Client: My target is a DUF4926 domain-containing protein from Cytophagales: MEKKFKLLDTVAILKEMPQHRVLSGQVGTIVEILSDVDYEVEFSDKNGETIAEFSVSADDLLLLHHSLEYSPK

The starting antibody Fv is: VH: EVQLQESGPSLVKPSQTLSLTCSVTGDSVSGYAWSWIRKFPGNKLEYMGYIAVSGSTYYHPSLKSRISITRDTSKNQYYLQLNSVTTEDTATYYCARYTLDYWGQGTSVTVSS VL: DIVLTQSPATLSVTPGDSVSLSCRASQSVLTNLHWYQQKSHESPRLLIKYITESMSGIPSRFSGSGSGTDFTLSINSVETEDFGMYFCQQHRRRSSTFGGGTKLEIK

A model of the two together, with the target as the first chain:
């Protein structure tokens, strides 16, 4: 199965992770691909400091697009 | 379900290259990230590095000049190569899935003349 | 780079005692702190990941706590099968070190 996300993709977590102090809807970055289904996601504050980094299931992630411009490849 | 098994020589001479194989069943080597860990006499564990799903690698800085981790997806195996060994490389070597939830049984390697 | 200091090095107890094993990090490891058990002639077994998450099949008498730099593995009412080595680990992408271990032995 192809990977849902690539390194450096911006994602939102769809599920609260209280043990990591991460709320549903929090934005993170894919920093490692662990498998088809597991990704290491880094969450940062407004200053760019890492506040959490942990393994998340692809089912709990949503790919985000920052740009409003449509740019088909 | 996922099972890992190390294999390779139990005795290696100083200055030679240590080469170990991890055979994986119940999971695909190409579908996950995989690690090597070693345990020294005296119960000290050292994380040696991993090979990511992409094939890129990370190595512990103290080993960076001597270590190589590779894989062969057709054989469902991944490998450790450690060059220029000394007696300080005597350890039990473990392969494990990156999340360290599955480990091999370990293989004892002695580096001695 | 990140040093994990486990204390005590050896903990001698009688079955039925409750114990706490300490792991201290030289700098914050966020929530990326994991606990392993290794019995004689066995491979390490992951007990608890991310400070508090017990792995499937781990007895409920094991629990983890802590934050930032100070972490604890607690074992309520130690059983004879619990004797062995316990290691903490900090583990994230491109940063992974183990503590020196605590030996839990029968008094």
């Amino acid at each position: 199965m192809e990977k849902k996300f690539k390194l450096l993709d911006t994602v939102a977590i769809l599920k609260e992770m209280p043990q990591h102090r991460v709320l549903s809807g929090q934005v993170g970055t894919i920093v490692e691909i662990l498998s088809d289904v597991d990704y290491e996601v880094e969450f940062s504050d407004k200053n760019g400091e890492t506040i959490a980094e942990f393994s998340v299931s692809a089912d709990d992630l949503l790919l985000l697009h920052h740009s409003l411009e449509y740019s088909p490849k | 379900e996922v099972q890992l098994q190390e294999s390779g020589p139990s005795l290696v001479k100083p200055s030679q290259t240590l080469s170990l194989t991890c055979s994986v069943t119940g999971d695909s080597v190409s579908g996950y990230a995989w690690s090597w860990i070693r345990k020294f006499p005296g119960n000290k564990l050292e994380y040696m590095g991993y090979i990511a799903v992409s094939g890129s690698t990370y190595y512990h800085p103290s080993l960076k000049s001597r270590i190589s981790i590779t894989r062969d997806t057709s054989k469902n195996q991944y490998y450790l190569q450690l060059n220029s060994v000394t007696t300080e490389d005597t350890a039990t070597y473990y392969c494990a899935r990156y999340t360290l939830d599955y480990w091999g049984q370990g293989t004892s390697v002695t580096v001695s003349s | 780079d990140i040093v994990l200091t486990q204390s005590p090095a050896t903990l001698s107890v009688t079955p039925g005692d409750s114990v706490s094993l300490s792991c201290r990090a030289s700098q914050s490891v966020l929530t990326n702190l994991h606990w392993y058990q290794q019995k004689s002639h066995e491979s390490p077994r992951l007990l608890i990941k991310y400070i508090t998450e017990s792995m499937s099949g781990i007895p409920s008498r094991f629990s983890g706590s802590g934050s930032g730099t100070d972490f604890t593995l607690s074992i309520n009412s130690v059983e004879t099968e619990d004797f062995g080595m316990y290691f903490c680990q900090q583990h994230r992408r491109r940063s992974s070190t183990f503590g020196g271990g605590t030996k839990l032995e029968i008094k």

How does it sit?

Consultant: All structures and binding effects here are computed, not measured. With each chain numbered sequentially, the heavy-chain loops cover target Glu32 through Asp38, centred on Leu34. The light-chain loops meet the target's helical Gln19 and His20, its Ile51 to Ser55 strand, and its Val31 and Glu40.

Client: Is heavy-chain G31E+Y98K with light-chain T31Y a stronger binder?

Consultant: Heavy-chain Gly31 skims target Asp36, heavy-chain Tyr98 engages target Leu34 and Glu40, and light-chain Thr31 hydrogen-bonds to target His20. The variant is predicted to be weaker. The new tyrosine contacts target Gln19 through Arg21, but the lysine makes little contact and the glutamate nears Asp36. Lost packing and charge repulsion may both contribute.

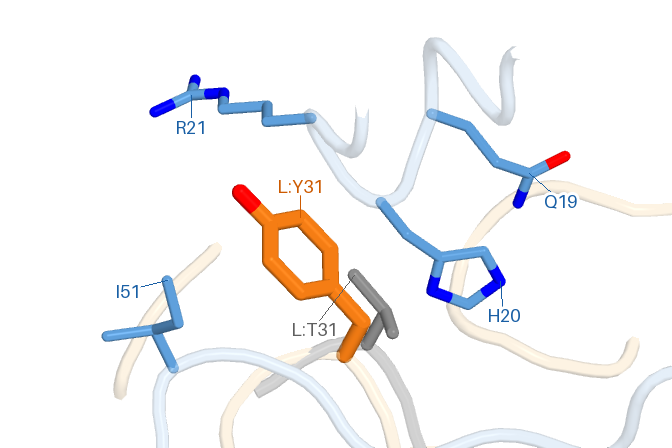
Light-chain T31Y, old side chain gray and new orange, with target Gln19, His20, Arg21 and Ile51 in blue. In every panel, a dashed line is a polar contact in that particular model; the discussion ignores those that don't recur across predictions.

Client: Heavy-chain Ala33 shares a backbone hydrogen bond with target Leu34. Should I expect A33N to change binding?

Consultant: Expect it to stay intact. Asparagine adds a bond to target Ile33's backbone, perhaps offset by heavy-chain Val53 and Tyr98 losing contacts. Alanine stays.

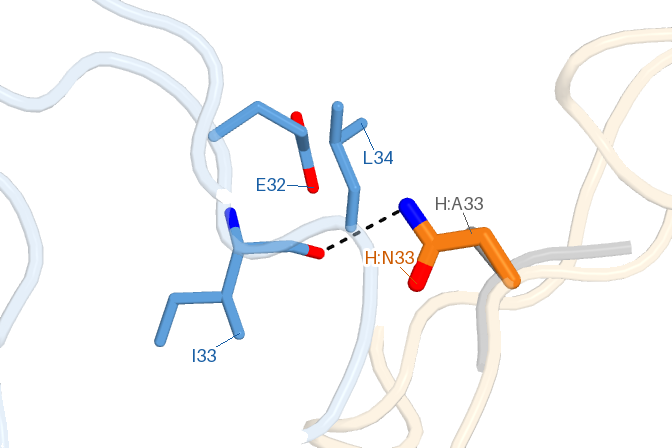
Heavy-chain A33N with target Glu32, Ile33 and Leu34.

Client: Heavy-chain Ser30 has no lasting target contact. Would S30E make a stronger or weaker candidate?

Consultant: Neither; it is predicted to be equivalent. Glutamate finds no partner either and is not kept.

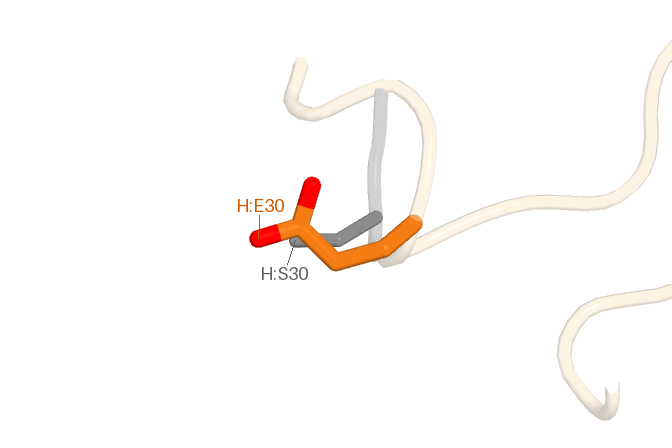
Heavy-chain S30E, with no target residue close enough to draw.

Client: Light-chain Arg93 bonds to target Val31's backbone, and its own backbone bonds to target Glu40 and Glu53. Say what R93K does.

Consultant: Nothing notable; the modelled interaction holds. Lysine, also long and positive, reproduces those contacts. Arginine stays.

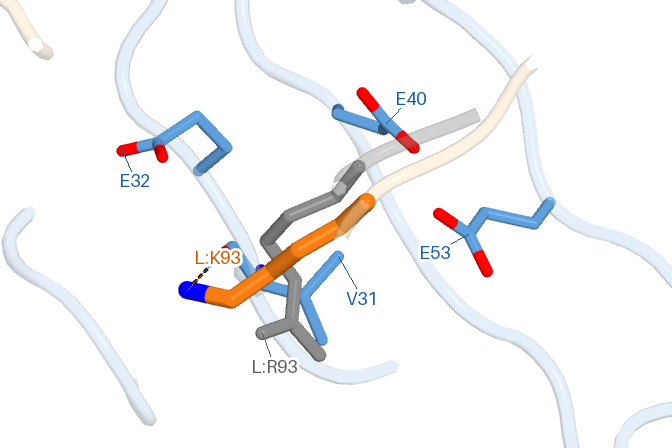
Light-chain R93K with target Val31, Glu32, Glu40 and Glu53.

Client: Light-chain Tyr50 rests against target His20 and Phe54 and bonds to Ser55's backbone. Is Y50L a stronger binder?

Consultant: No, it is predicted to be weaker, with no reliable placement on the target. Leucine probably cannot replace the ring and hydroxyl.

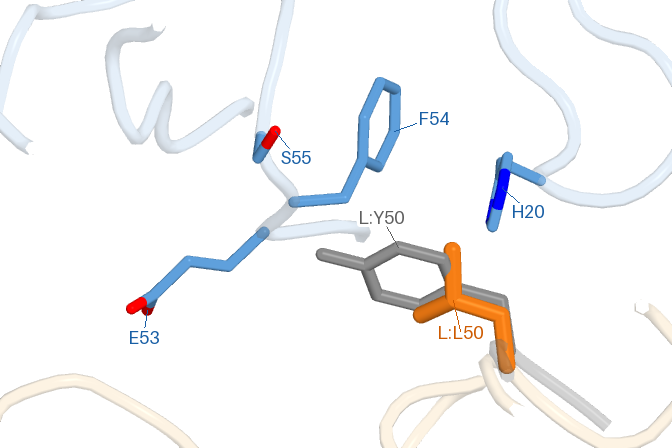
Light-chain Y50L with target His20, Phe54 and Ser55.

Client: Should heavy-chain Y50F with light-chain N32D+R92K leave binding intact?

Consultant: Heavy-chain Tyr50 hydrogen-bonds to target Glu32, while light-chain Asn32 and Arg92 contact target Glu53. Predicted binding changes for the worse, and the pose is uncertain. Removing a hydroxyl or adding an acid near Glu53 could be responsible.

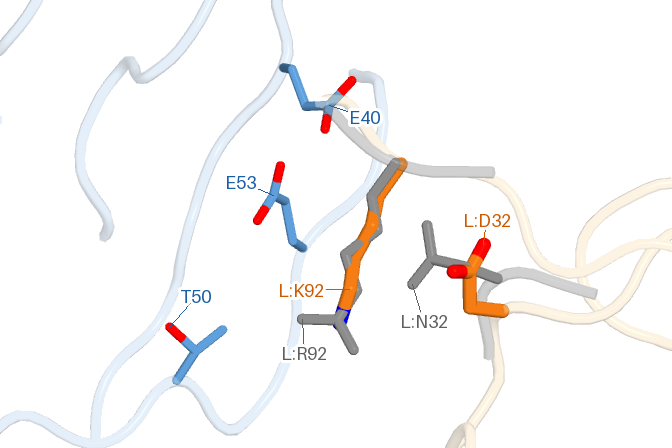
Light-chain N32D+R92K with target Glu40, Thr50 and Glu53.

Client: Heavy-chain Tyr32 lies against target Leu34 and Ser35 and bonds to Asp38. Would Y32S be stronger or weaker?

Consultant: Stronger, the prediction suggests, so it becomes the working design. Serine only brushes Leu34 and Ser35, but heavy-chain Gly31 gains a backbone bond to target Lys3. A smaller residue may let the loop settle better.

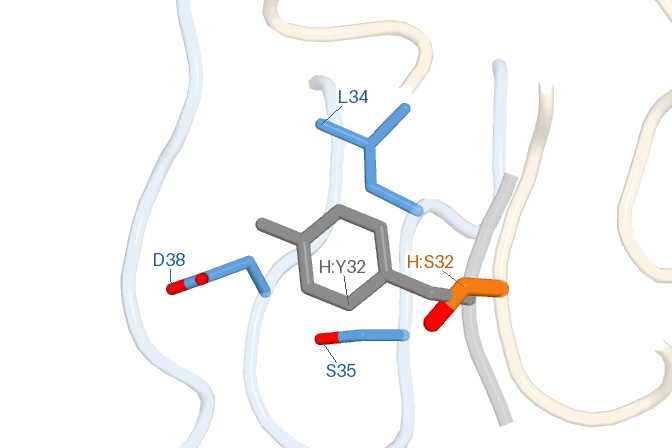
Heavy-chain Y32S with target Leu34, Ser35 and Asp38.

Client: Say what heavy-chain A52V+Y98H with light-chain R93V does to the interaction.

Consultant: Heavy-chain Ala52 grazes target Glu32, heavy-chain Tyr98 covers target Leu34, and light-chain Arg93 bonds to target Val31. The variant greatly loosens the predicted interaction. All the replacements pack against the target, but the Val31 bond disappears and heavy-chain Val53 leaves Leu34. No single substitution can be blamed from this variant.

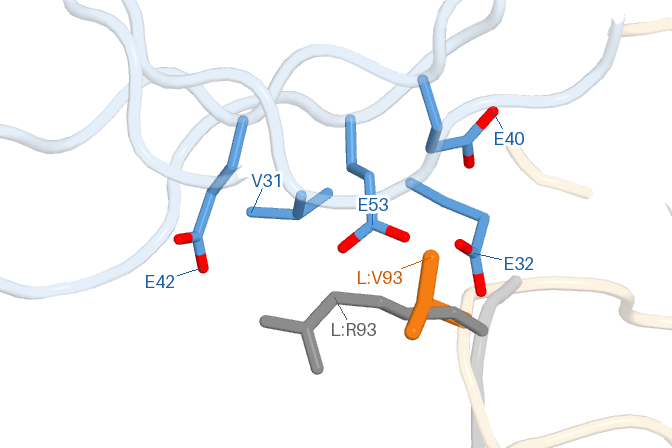
Light-chain R93V with target Val31, Glu32, Glu40 and Glu53.

Client: Light-chain Asn32 bonds to target Glu53's backbone. Is N32R a stronger binder?

Consultant: No, it is predicted to be far weaker, with no dependable pose. Arginine may be too bulky here, despite the nearby acids.

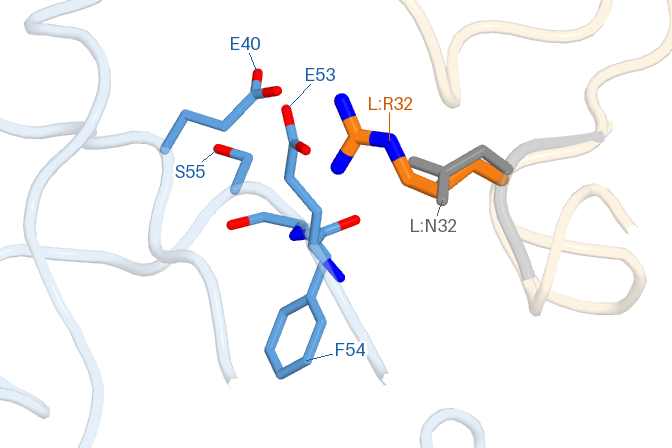
Light-chain N32R overlaid on the earlier pose, with target Glu40, Glu53, Phe54 and Ser55.

Client: Heavy-chain Thr99 just reaches target Leu34. Should I expect T99D to change binding?

Consultant: Expect it to remain intact. Aspartate sits near the like-charged target Asp38 without evident cost or benefit, so threonine stays.

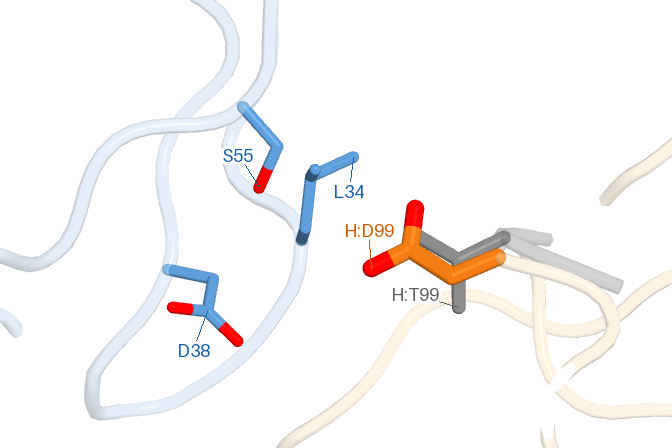
Heavy-chain T99D with target Leu34, Asp38 and Ser55.

Client: Would light-chain Y50S, replacing the ring against target His20 and Phe54, be stronger or weaker?

Consultant: Far weaker, as modelled. Serine scarcely reaches His20, and light-chain Leu30 loses contact with target Ala52. Serine is probably too small to fill the space.

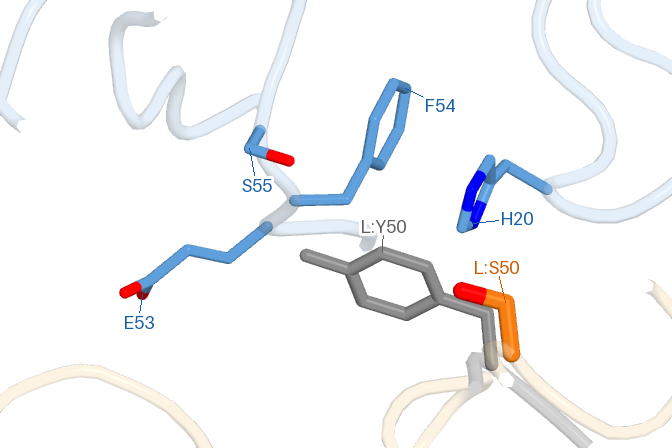
Light-chain Y50S with target His20, Phe54 and Ser55.

Client: Say what light-chain R93V does alone, given arginine's bond to target Val31.

Consultant: It sharply loosens the predicted interaction and leaves the pose unresolved. Since lysine is tolerated, length, positive charge or both seem to matter.

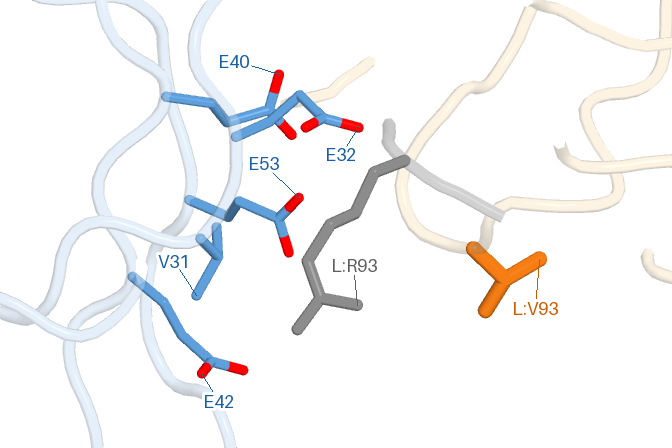
Light-chain R93V overlaid on the earlier pose, with target Val31, Glu40, Glu42 and Glu53.

Client: Is light-chain Y50W, replacing the tyrosine bonded to target Ser55, a stronger binder?

Consultant: No, it is predicted to be weaker. Tryptophan keeps the packing against target His20 and Phe54 but loses that bond, suggesting that an aromatic ring alone is insufficient.

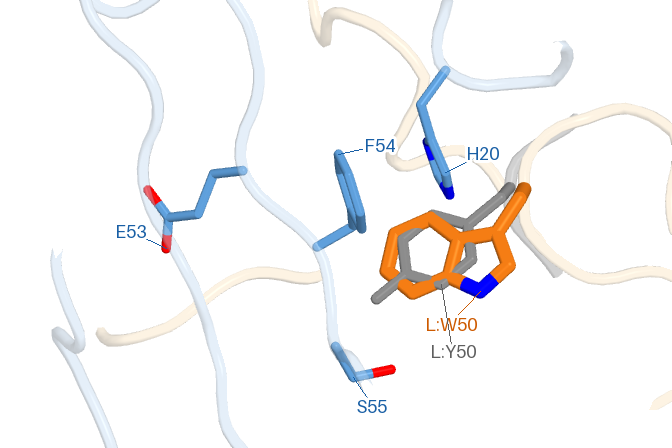
Light-chain Y50W with target His20, Phe54 and Ser55.

Client: Should heavy-chain V53T with light-chain L30V+T52F leave binding intact or change it?

Consultant: Heavy-chain Val53 touches target Ile33 and Leu34, light-chain Leu30 meets target Ile51 and Ala52, and light-chain Thr52 grazes target Gln19. Predicted binding changes for the better, and all three substitutions join the working design.

The new threonine meets target Lys3 and Ser35, the valine meets target Thr50, Ala52 and Glu53, and the phenylalanine covers target Gln19 and His20. Heavy-chain Gly31 and Tyr98 gain bonds to target Asp36 and Glu32 respectively, while some other bonds vanish. Better helix coverage may help, but the credit cannot be divided.

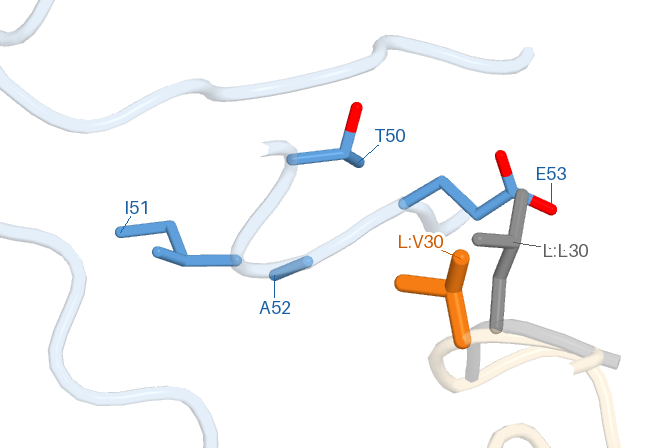
Light-chain L30V, with the old binder overlaid on the new pose, beside target Thr50 through Glu53.

Client: Light-chain His91 has no consistent target contact. Would H91R be stronger or weaker?

Consultant: Stronger, by prediction, and it enters the working design. Arginine forms a salt bridge with target Glu40, probably because it supplies both reach and positive charge.

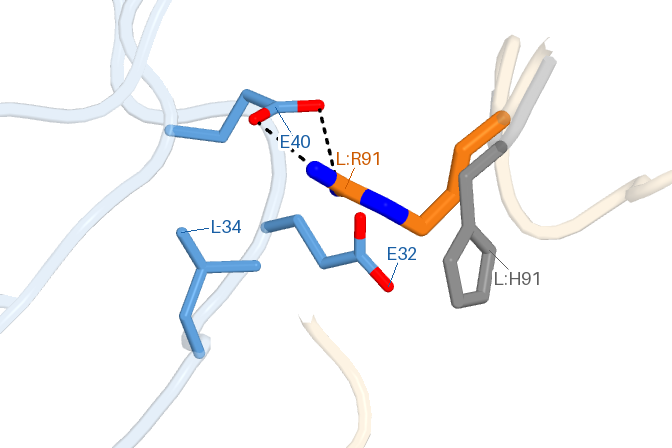
Light-chain H91R with target Glu32, Leu34 and Glu40.

Client: Say what heavy-chain G31S with light-chain F52T+R92S does.

Consultant: Heavy-chain Gly31 bonds to target Asp36's backbone, light-chain Phe52 covers the target helix, and light-chain Arg92 now forms salt bridges with target Glu42 and Glu53. The modelled interaction loosens greatly. The heavy-chain serine adds a bond to Asp36, but losing the ring's packing and those bridges probably outweighs it.

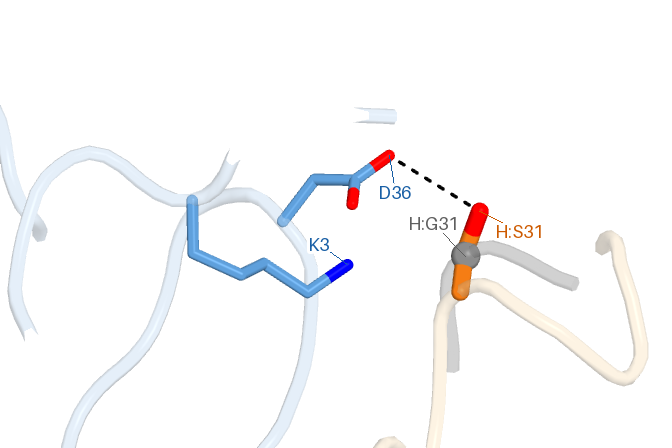
Heavy-chain G31S with target Lys3 and Asp36.

Client: Light-chain Arg91 pairs with target Glu40. Is R91L a stronger binder?

Consultant: No, it is predicted to be weaker. Leucine finds no stable partner, and heavy-chain Tyr98 lets go of target Glu32. This supports the salt bridge as arginine's advantage.

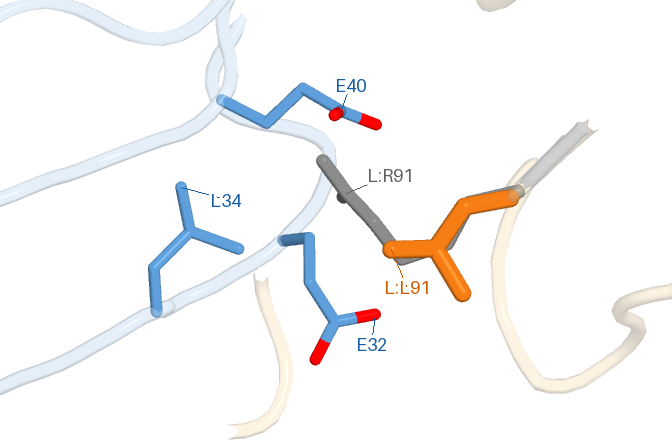
Light-chain R91L with target Glu32, Leu34 and Glu40.

Client: Should I expect heavy-chain A33W with light-chain Y50V+R94F to change binding?

Consultant: Heavy-chain Ala33 brushes target Leu34, light-chain Tyr50 engages target Glu40 and Glu53 through Ser55, and light-chain Arg94 skims target Leu7, Val31 and Glu32. Expect a large change for the worse, with no trustworthy pose. Losing the tyrosine is a likely cause, though the added rings may contribute.

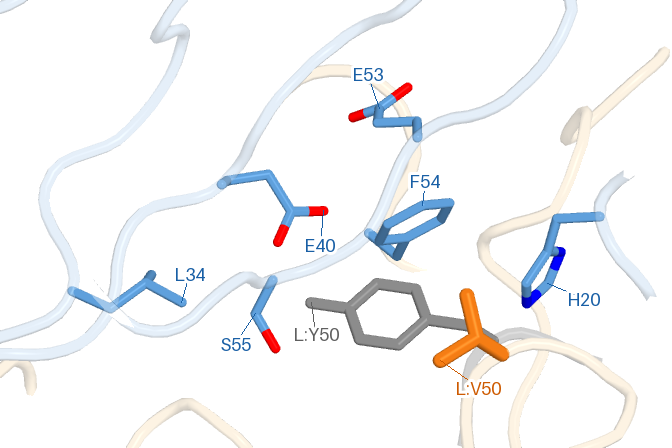
Light-chain Y50V with target His20, Glu40, Phe54 and Ser55.

Client: Which design comes out best?

Consultant: The one carrying heavy-chain Y32S+V53T and light-chain L30V+T52F+H91R, predicted to bind far better than the start: VH: EVQLQESGPSLVKPSQTLSLTCSVTGDSVSGSAWSWIRKFPGNKLEYMGYIATSGSTYYHPSLKSRISITRDTSKNQYYLQLNSVTTEDTATYYCARYTLDYWGQGTSVTVSS VL: DIVLTQSPATLSVTPGDSVSLSCRASQSVVTNLHWYQQKSHESPRLLIKYIFESMSGIPSRFSGSGSGTDFTLSINSVETEDFGMYFCQQRRRRSSTFGGGTKLEIK

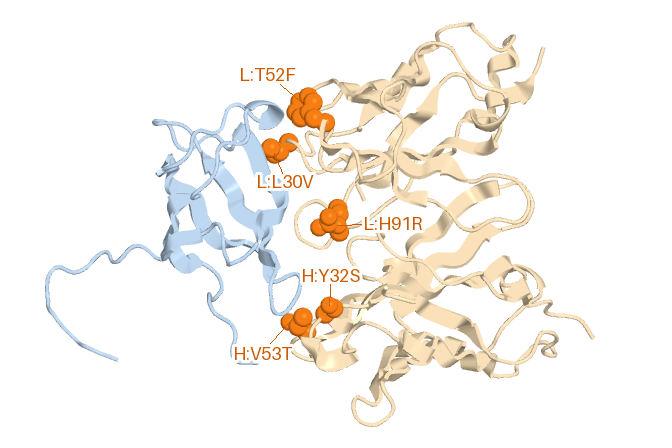
The final complex, target pale blue and binder pale orange, with side chains that differ from the start as orange spheres.

Client: What does this target want from a binder?

Consultant: The predictions favor long, positive side chains at light-chain positions 91 to 93, facing target Glu40, Glu42 and Glu53. They favor light-chain Tyr50, which both packs and hydrogen-bonds, and the compact, polar light-chain Asn32. On the heavy chain, they favor a small residue at position 32, with Tyr98 retained against target Glu32 and Leu34. Light-chain Phe52 over the helix, light-chain Val30 and heavy-chain Thr53 are supported as a group.

They argue against replacing light-chain Tyr50 or putting branched hydrophobic residues at light-chain positions 91 and 93. Even on this acidic surface, positive charge seems to need the right position: arginine improves predicted binding at light-chain 91 and greatly weakens it at light-chain 32.